# Fitting a nanobody to a bacterial hemerythrin-domain protein

How does a binder grip a surface where arginines, histidines and a glutamine lie among aromatic and aliphatic side chains? Covering the nonpolar groups is generally favorable, but every polar group covered along with them loses water and needs another partner. A nanobody faces this problem on our target, a bacterial hemerythrin HHE cation binding domain-containing protein. All structures and binding outcomes here are computed predictions, and none comes from an assay.

Target sequence: MTPGPRGRGGHGLDPERRARHRHDQSVFHRLLERHDAIQRQREVLDNGIRTLTTSADPEVVALLHDHVPAMHQRLEEGFALRRWDPLYVEIFAHRQQLRMAIELLEDGVRVEETSDDLWVVRLIQAHGTAVDAFVAHGHEAAGQPSPMPGEGKD

Starting nanobody: EVQLVESGGGLVKPGGSLRLSCAASGRGFSDYFLAWFRQAPGKEREFVSAILGGGDTFYADSVKGRFTISRDNAKNSLYLQMNSLRAEDTAVYYCAAVLYAAFFDDESEWDYWGQGTLVTVSS

Predicted starting complex, target first:
């Protein structure tokens, strides 16, 4: 009876996962509200990307330190998000082929996403572009499906 | 803050049609994810349809092909055209809004709710 696109699992979430999701959503929403306080640099690698995301605002830094590790943990668990976004659906489908390394910095976070699988590399690079758009445009960008590799203009 | 008010519910025979409206007040309507949920007596509230700011639409399998969601950002309004209505469509219909939702079918992700409008489909 569960309608629509979902990641893993059945109807709804148990209470503990629901609470985690509400927290993660709140943090993400606050980051989107403050998108203009975020600086981001993305380096394309042969096998992925390396990004540096920073802010001069300590509150935004704290949100980044919460958000980025939480998204990594969700990816490892298969606890999907943005199940209406085809790029995120595909990323979660290939999560076991994606490696993520996170370094927390005093003023932000550095992330390296890599894969040995060429398709997953393309998904990683498209993901990096989607996050650039979230930083640049906030809720406007985050409220839309992300381009798949070969569909967008990056 | 966003306030939402539904209208257009009523009594209709099976096979009939109704159009629901949801009037929104507040700033930034065009940025919001909008949805319809419904709650039949004795059941949990369930997802019906969603429309994103860019116009992309999503439907529960049970209503796909019969219901059409739409929005008019100039009028701050959300609509649900319901055709080929069935007895199992009887429910209170709610509109909902949020700036971001990862799971459309999880009612806990939606921040703003109307008070609902009753649709009764009865022979």
């Amino acid at each position: 009876m569960t309608p629509g696109p979902r990641g893993r699992g059945g109807h709804g979430l148990d209470p503990e996962r629901r609470a985690r999701h509400r927290h993660d959503q709140s943090v993400f929403h606050r980051l989107l509200e403050r998108h203009d306080a975020i600086q981001r640099q993305r380096e394309v690698l042969d096998n992925g990307i390396r990004t540096l995301t920073t802010s001069a605002d300590p509150e935004v830094v704290a949100l980044l330190h919460d958000h980025v590790p939480a998204m990594h943990q969700r990816l490892e668990e298969g606890f999907a998000l943005r199940r209406w976004d085809p790029l995120y659906v595909e990323i979660f489908a290939h999560r076991q082929q994606l490696r993520m390394a996170i370094e927390l910095l005093e003023d932000g976070v550095r992330v390296e996403e890599t894969s040995d699988d060429l398709w997953v590399v393309r998904l990683i690079q498209a993901h990096g572009t989607a996050v650039d758009a979230f930083v640049a445009h906030g809720h406007e960008a985050a409220g839309q499906p992300s381009p798949m590799p070969g569909e967008g203009k990056d | 803050e966003v306030q939402l008010v539904e209208s257009g519910g009523g009594l209709v025979k099976p096979g009939g049609s109704l159009r629901l409206s949801c009037a929104a007040s507040g700033r930034g309507f065009s940025d919001y994810f909008l949805a319809w949920f419904r709650q039949a007596p004795g059941k949990e509230r369930e997802f019906v349809s969603a429309i994103l700011g860019g116009g992309d639409t999503f439907y529960a399998d049970s209503v796909k092909g019969r219901f059409t969601i739409s929005r008019d950002n100039a009028k701050n309004s959300l609509y649900l055209q319901m055709n080929s209505l069935r007895a199992e469509d009887t429910a209170v219909y709610y509109c909902a809004a949020v700036l971001y939702a990862a799971f459309f079918d999880d009612e806990s992700e939606w921040d703003y709710w109307g008070q609902g409008t009753l649709v009764t489909v009865s022979s």

Residues are numbered sequentially along each chain, not by an antibody scheme. Each round edits the parent sequence, meaning the best design so far, and is compared with it.

## CDR3 against the target's helices and loop

Round 1 makes the edit Leu99→Trp in the binder's CDR3, and predicted binding is weaker. Leucine rests against target His139, whereas the tryptophan variant cannot be placed reliably on the target. The indole may be too bulky, though there are no trustworthy new contacts to confirm this. Leu99 stays.

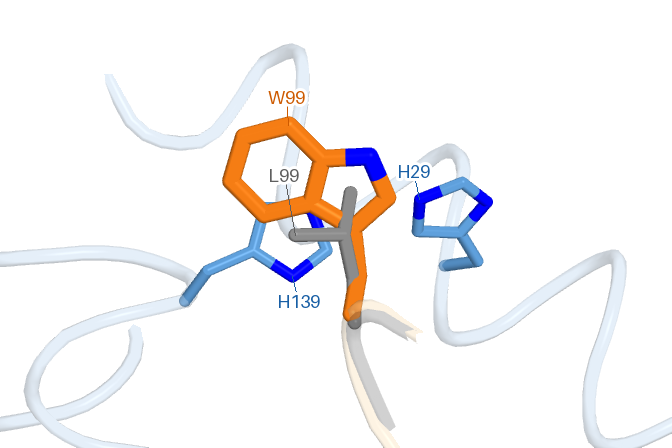
Leu99→Trp near target His29 and His139, with the variant laid onto the earlier pose, the old side chain in gray, the new one in orange and target residues in blue. Throughout, dashed lines are the polar contacts of just the one model drawn; only those that persist from model to model count as bonds in the text.

Round 2 tries Ala102→Asp, further along CDR3, and the modelled interaction gets much stronger. Alanine touches target Leu81 and forms a backbone-to-backbone hydrogen bond with target Arg83. Aspartate preserves these contacts, lies against the target's His21 and Arg82, and hydrogen bonds to Gln25 and the backbone of Arg82.

Nearby, binder Tyr100 gains a hydrogen bond to target Arg82 and binder Glu109 gains one to target Gln25, although the binder's Tyr100 and Phe103 give up some packing. The likely explanation is that a short carboxylate satisfies hydrogen bond donors that a methyl group cannot. Asp102 enters the parent sequence.

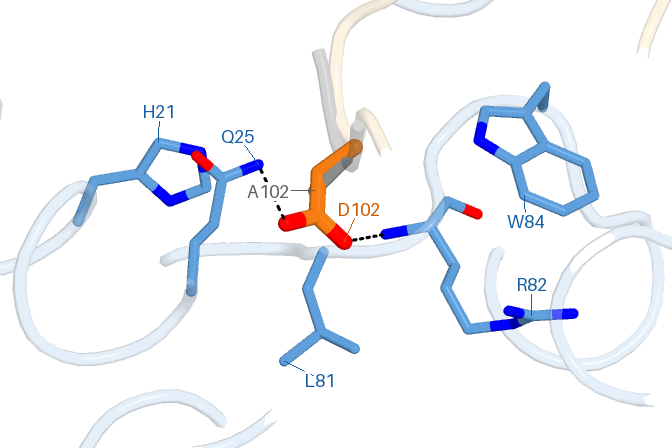
Ala102→Asp among target His21, Gln25, Leu81, Arg82 and Trp84.

In round 3, Asp102→Ser scores below the parent sequence. Serine still touches target Leu81 and bonds to the backbones of Arg82 and Arg83, but it loses the packing against His21 and Arg82. Neither it nor binder Glu109 now hydrogen bonds to target Gln25. A regained bond from the backbone of binder Tyr100 to that glutamine apparently does not compensate, and Asp102 is kept.

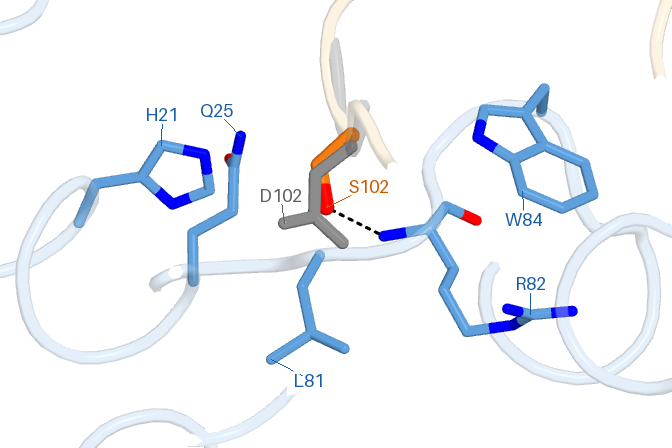
Asp102→Ser with target His21, Gln25, Leu81, Arg82 and Trp84.

Round 4 moves next door with Ala101→Val, and predicted binding is far weaker. The alanine backbone hydrogen bonds to target Trp84, while valine holds no lasting contact with the target. The nanobody shifts, and binder Asp102 loses its backbone bond to target Arg83. A branched side chain probably keeps this stretch of main chain from settling into place, so size can matter even where the contact runs through the backbone. Ala101 stays.

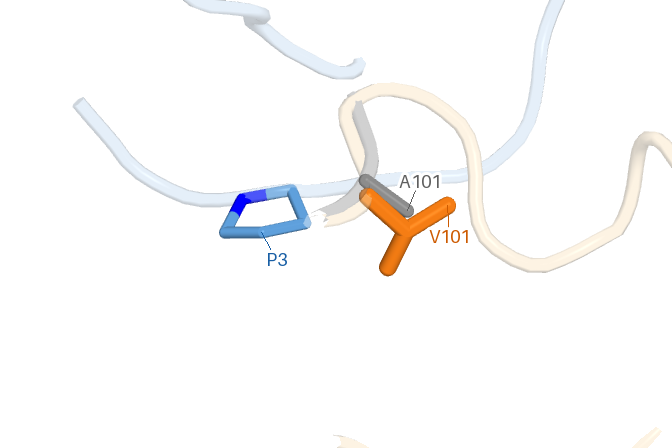
Ala101→Val near target Pro3, with the old binder laid onto the new pose.

Round 5 pairs Gly53→Asp in CDR2 with Tyr100→His in CDR3, and the variant scores far below the parent sequence. Gly53 has no stable target contact, but Tyr100 lies against the target's Phe28, Arg82 and Ala142 and hydrogen bonds to Arg82. The variant has no dependable binding pose. Histidine may be too short to replace tyrosine, or losing glycine may strain CDR2. The effects cannot be separated, and both edits are dropped.

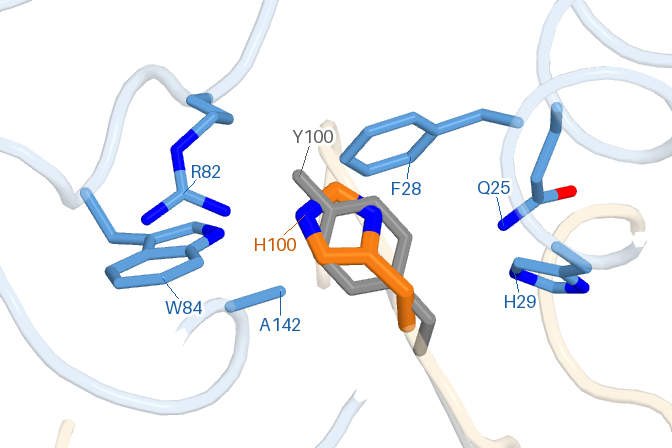
Tyr100→His amid target Gln25, Phe28, His29, Arg82, Trp84 and Ala142.

## The flank beside target Arg18

With Ser108→Glu in round 6, the nanobody is predicted to bind more tightly. In the parent sequence, this CDR3 serine makes no persistent contact with the target. Glutamate lies along target Arg18 and forms a salt bridge with it, while binder Asp105 picks up a hydrogen bond to target His11. Greater reach and a negative charge plausibly suit the long, positive arginine side chain. Glu108 is carried forward.

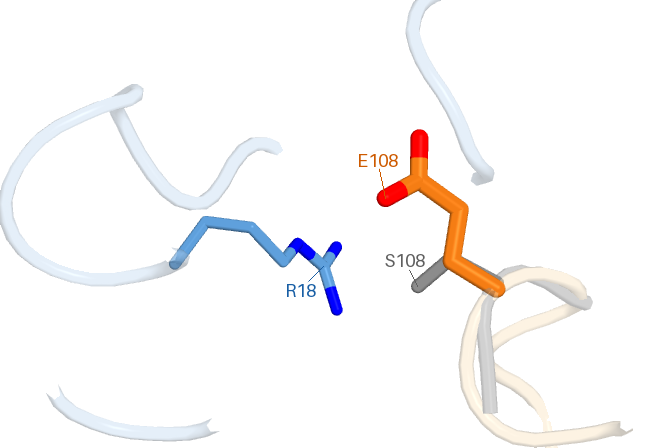
Ser108→Glu beside target Arg18.

## Between target Gln25 and Trp84

Round 7 repeats Asp102→Ser, now with Glu108 present, and the modelled interaction again gets weaker. Serine keeps the bonds to the target backbone but gives up the hydrogen bond to target Gln25 and the packing against His21 and Arg82. Seeing the same losses in both backgrounds supports the inference that aspartate's reach or charge matters here. The parent sequence is unchanged.

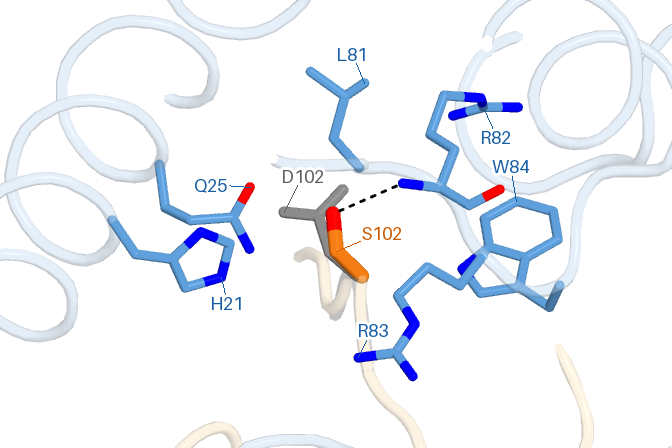
Asp102→Ser with target His21, Gln25, Leu81, Arg82, Arg83 and Trp84.

Round 8 combines Phe58→Pro in CDR2 with Tyr100→Val in CDR3, and predicted binding is much weaker. In the parent sequence, both rings touch target Trp84, and Tyr100 also meets the target's Phe28, His29, Arg82 and Ala142. No reliable complex emerges for the variant. Valine lacks the ring and hydroxyl of tyrosine, while proline removes an aromatic surface and constrains the backbone. Either edit or both could be responsible, and neither is kept.

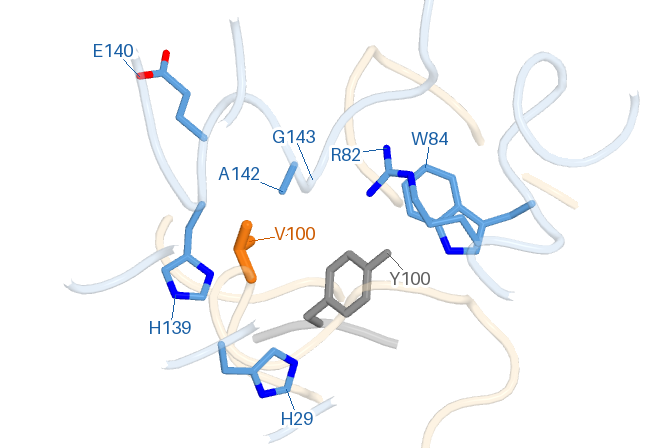
Tyr100→Val, with the variant laid onto the earlier pose, near target His29, Arg82, Trp84, His139 and Ala142.

In round 9, Asp102→Trp is predicted to bind more weakly. The indole retains aspartate's packing partners and also spreads across the target's Asp24, Gln25, Phe28, Met71 and Arg74. However, the hydrogen bond to the backbone of target Arg82 disappears, and the bond to Gln25 now comes from the binder's backbone. Broader contact seems a poor exchange for a compact, charged acceptor in these largely polar surroundings. Asp102 remains.

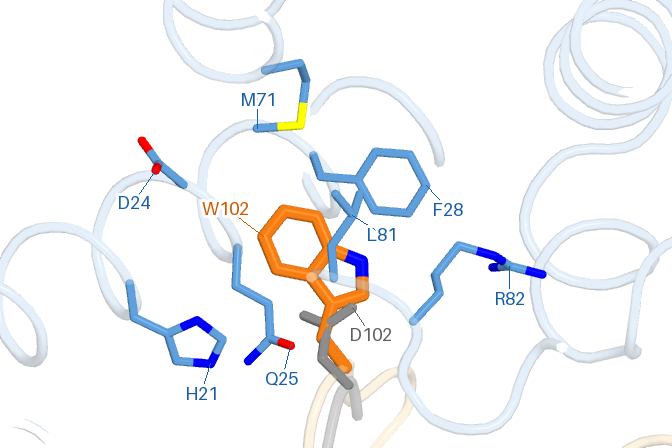
Asp102→Trp among target His21, Asp24, Gln25, Phe28, Met71, Leu81 and Arg82.

## The target loops around Arg83 and Pro145

Round 10 introduces Phe103→Gln in CDR3, which leaves predicted binding about the same. Phenylalanine leans on target His21 and Arg83. Glutamine loses His21 but stays against Arg83 and hydrogen bonds to it, so a polar gain may offset the lost ring contact. The edit is not adopted.

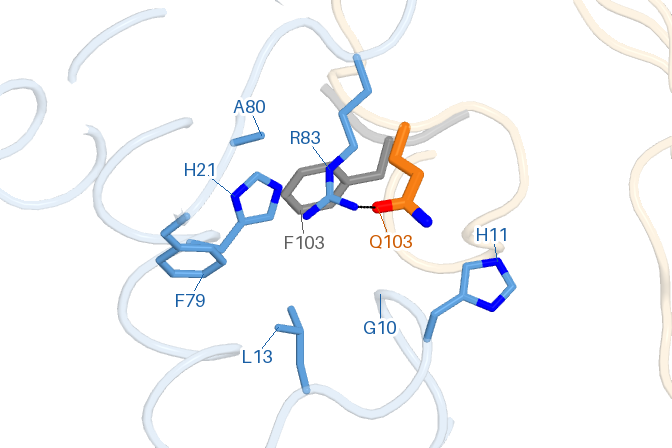
Phe103→Gln near target Leu13, His21, Phe79, Ala80 and Arg83.

Asp56→Tyr, the CDR2 edit of round 11, scores roughly level with the parent sequence. Aspartate touches target Pro145, and tyrosine extends this contact to Gln144. Meanwhile, binder Tyr100 parts from target Ala142 and binder Asp105 loses its bond to target His11. These changes may cancel, or each may matter little. Asp56 stays.

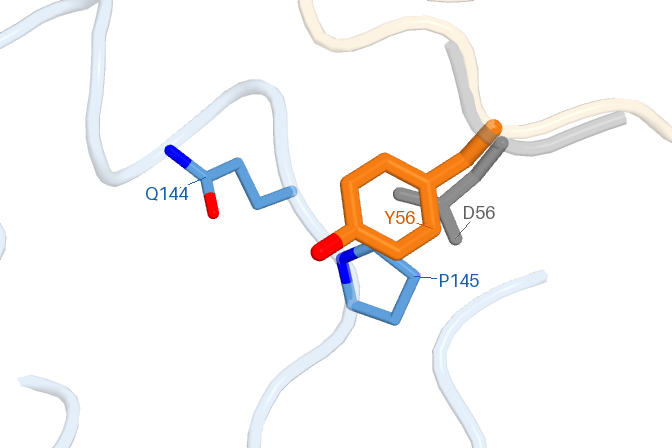
Asp56→Tyr beside target Gln144 and Pro145.

Round 12 makes the adjacent CDR3 edits Phe103→Tyr and Phe104→Leu, and predicted binding is stronger. Tyrosine keeps the ring against target His21 and Arg83, adds packing with Ala80, and hydrogen bonds to Arg74 and the Ala80 backbone. Leucine touches target Trp84, as phenylalanine did. Elsewhere, binder Glu109 gains a salt bridge to target Arg18.

Tyrosine is an appealing explanation because, unlike glutamine, it adds polar bonds without sacrificing the ring. Neither edit is tested alone, however, so the credit belongs to the pair. Both join the parent sequence.

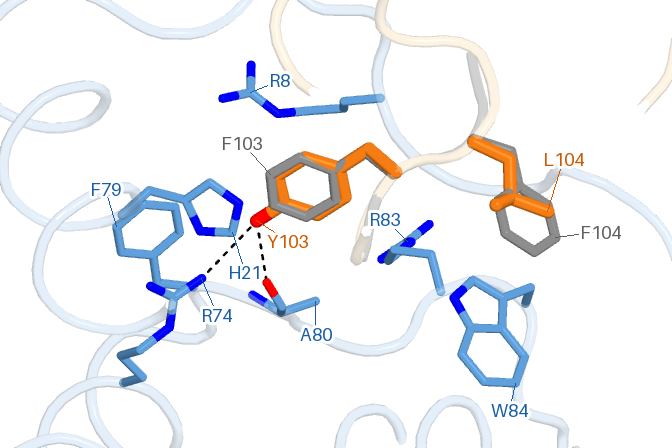
Phe103→Tyr and Phe104→Leu with target His21, Arg74, Phe79, Ala80, Arg83 and Trp84.

## CDR2 against target Trp84

In round 13, Leu52→Trp makes the modelled interaction far weaker. Leucine sits against target Trp84. Tryptophan keeps that contact, reaches target Gly143 and hydrogen bonds to its backbone, so the contacts do not explain the loss. Crowding by the larger ring is one possibility. Leu52 is retained.

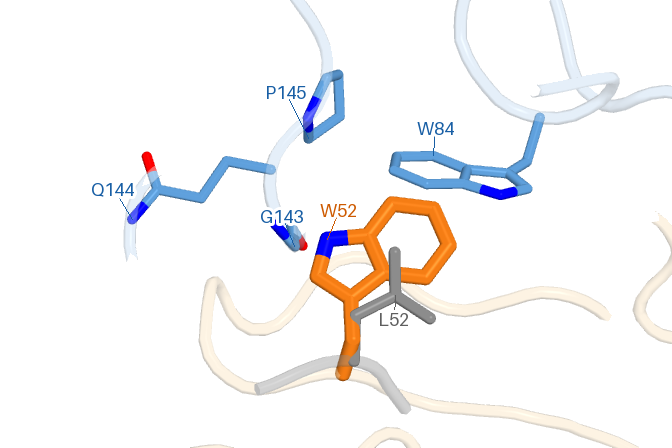
Leu52→Trp near target Trp84, Gly143, Gln144 and Pro145.

Round 14 tests Phe58→His, with essentially no change in predicted binding. Either ring rests on target Trp84, which suggests that a flat side chain serves here even when it is smaller and more polar. The parent sequence keeps Phe58.

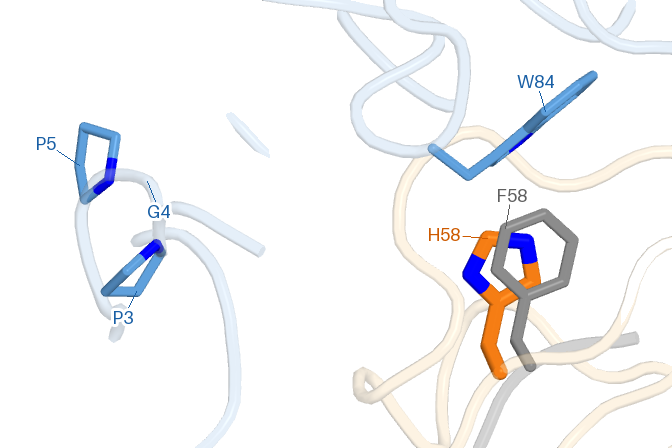
Phe58→His with target Trp84, Pro3, Gly4 and Pro5.

## CDR3 beside the target's N-terminal segment

Round 15 removes a charge with Asp105→Asn, and the variant scores about the same as the parent sequence. Aspartate only grazes target Gly9, and asparagine brushes the target's Pro3, Gly4 and His11. This glycine-rich segment is probably flexible and offers little firm contact to either residue. Asp105 stays.

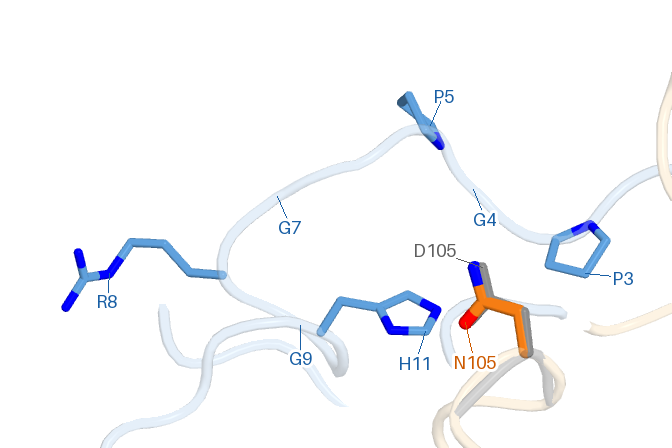
Asp105→Asn near target Pro3, Gly4, Arg8, Gly9 and His11.

After Asp106→His in round 16, the modelled interaction is about as strong as before. Aspartate touches target Gly10 and forms a salt bridge with Arg18, whereas histidine only skims Gly10 and Gly12. The binder's Glu108 and Glu109 also lose their salt bridges to target Arg18. The contacts do not account for the even result, though exposed ion pairs often contribute little because water competes for them. This also cautions against attributing the benefit of Glu108 to its salt bridge alone. Asp106 is kept.

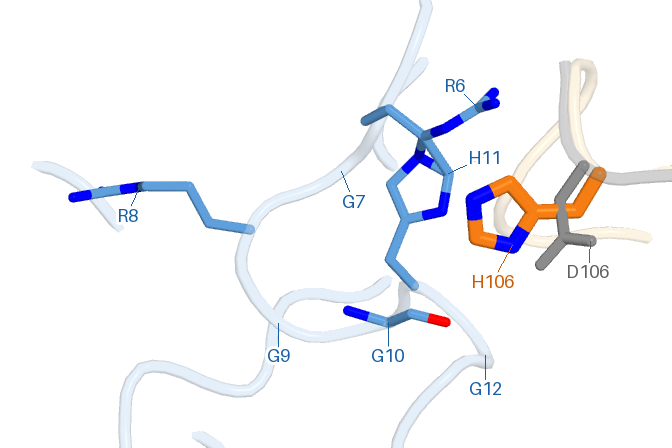
Asp106→His beside the target segment from Arg6 to Gly12.

## What the target asks of a binder

The best design is the parent sequence established in round 12. It carries Ala102→Asp, Phe103→Tyr, Phe104→Leu and Ser108→Glu, has a confidently modelled interface, and is predicted to bind far more tightly than the starting nanobody.

Final nanobody: EVQLVESGGGLVKPGGSLRLSCAASGRGFSDYFLAWFRQAPGKEREFVSAILGGGDTFYADSVKGRFTISRDNAKNSLYLQMNSLRAEDTAVYYCAAVLYADYLDDEEEWDYWGQGTLVTVSS

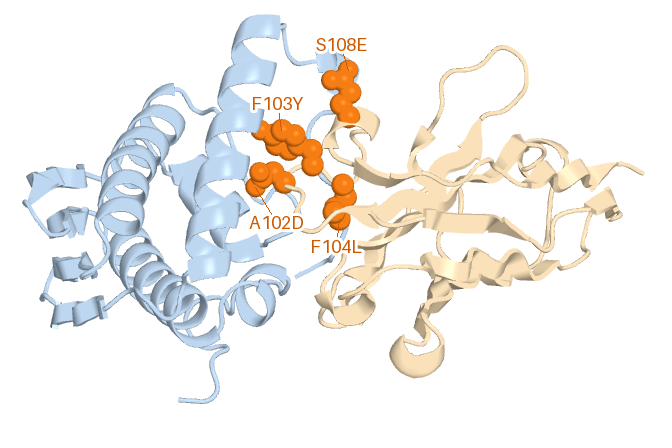
The whole final complex, with the target in pale blue, the binder in pale orange and the side chains that differ from the start as orange spheres.

The predictions favor an interface carried by CDR3, with its backbone held against target Arg83 and Trp84. At binder position 102 they prefer aspartate, which bonds to target Gln25 and the Arg82 backbone, over alanine, serine or tryptophan. They favor a small alanine at 101, and Tyr103 with Leu104 as a pair. Tyr100 looks worth preserving, although it is only ever replaced alongside another edit. Glutamate is preferred to serine at 108, facing target Arg18, but individual salt bridges there do not appear essential.

In CDR2, the predictions favor leucine at 52 and accept phenylalanine or histidine at 58, all against target Trp84. Binder positions 56, 105 and 106 tolerate the substitutions tried without a predicted gain. The main thing to avoid is extra bulk at closely fitted positions, namely tryptophan at 52, 99 or 102 and valine at 101. On this surface, the predictions reward well-placed polar groups that preserve the existing fit more than large side chains that simply touch more of the target.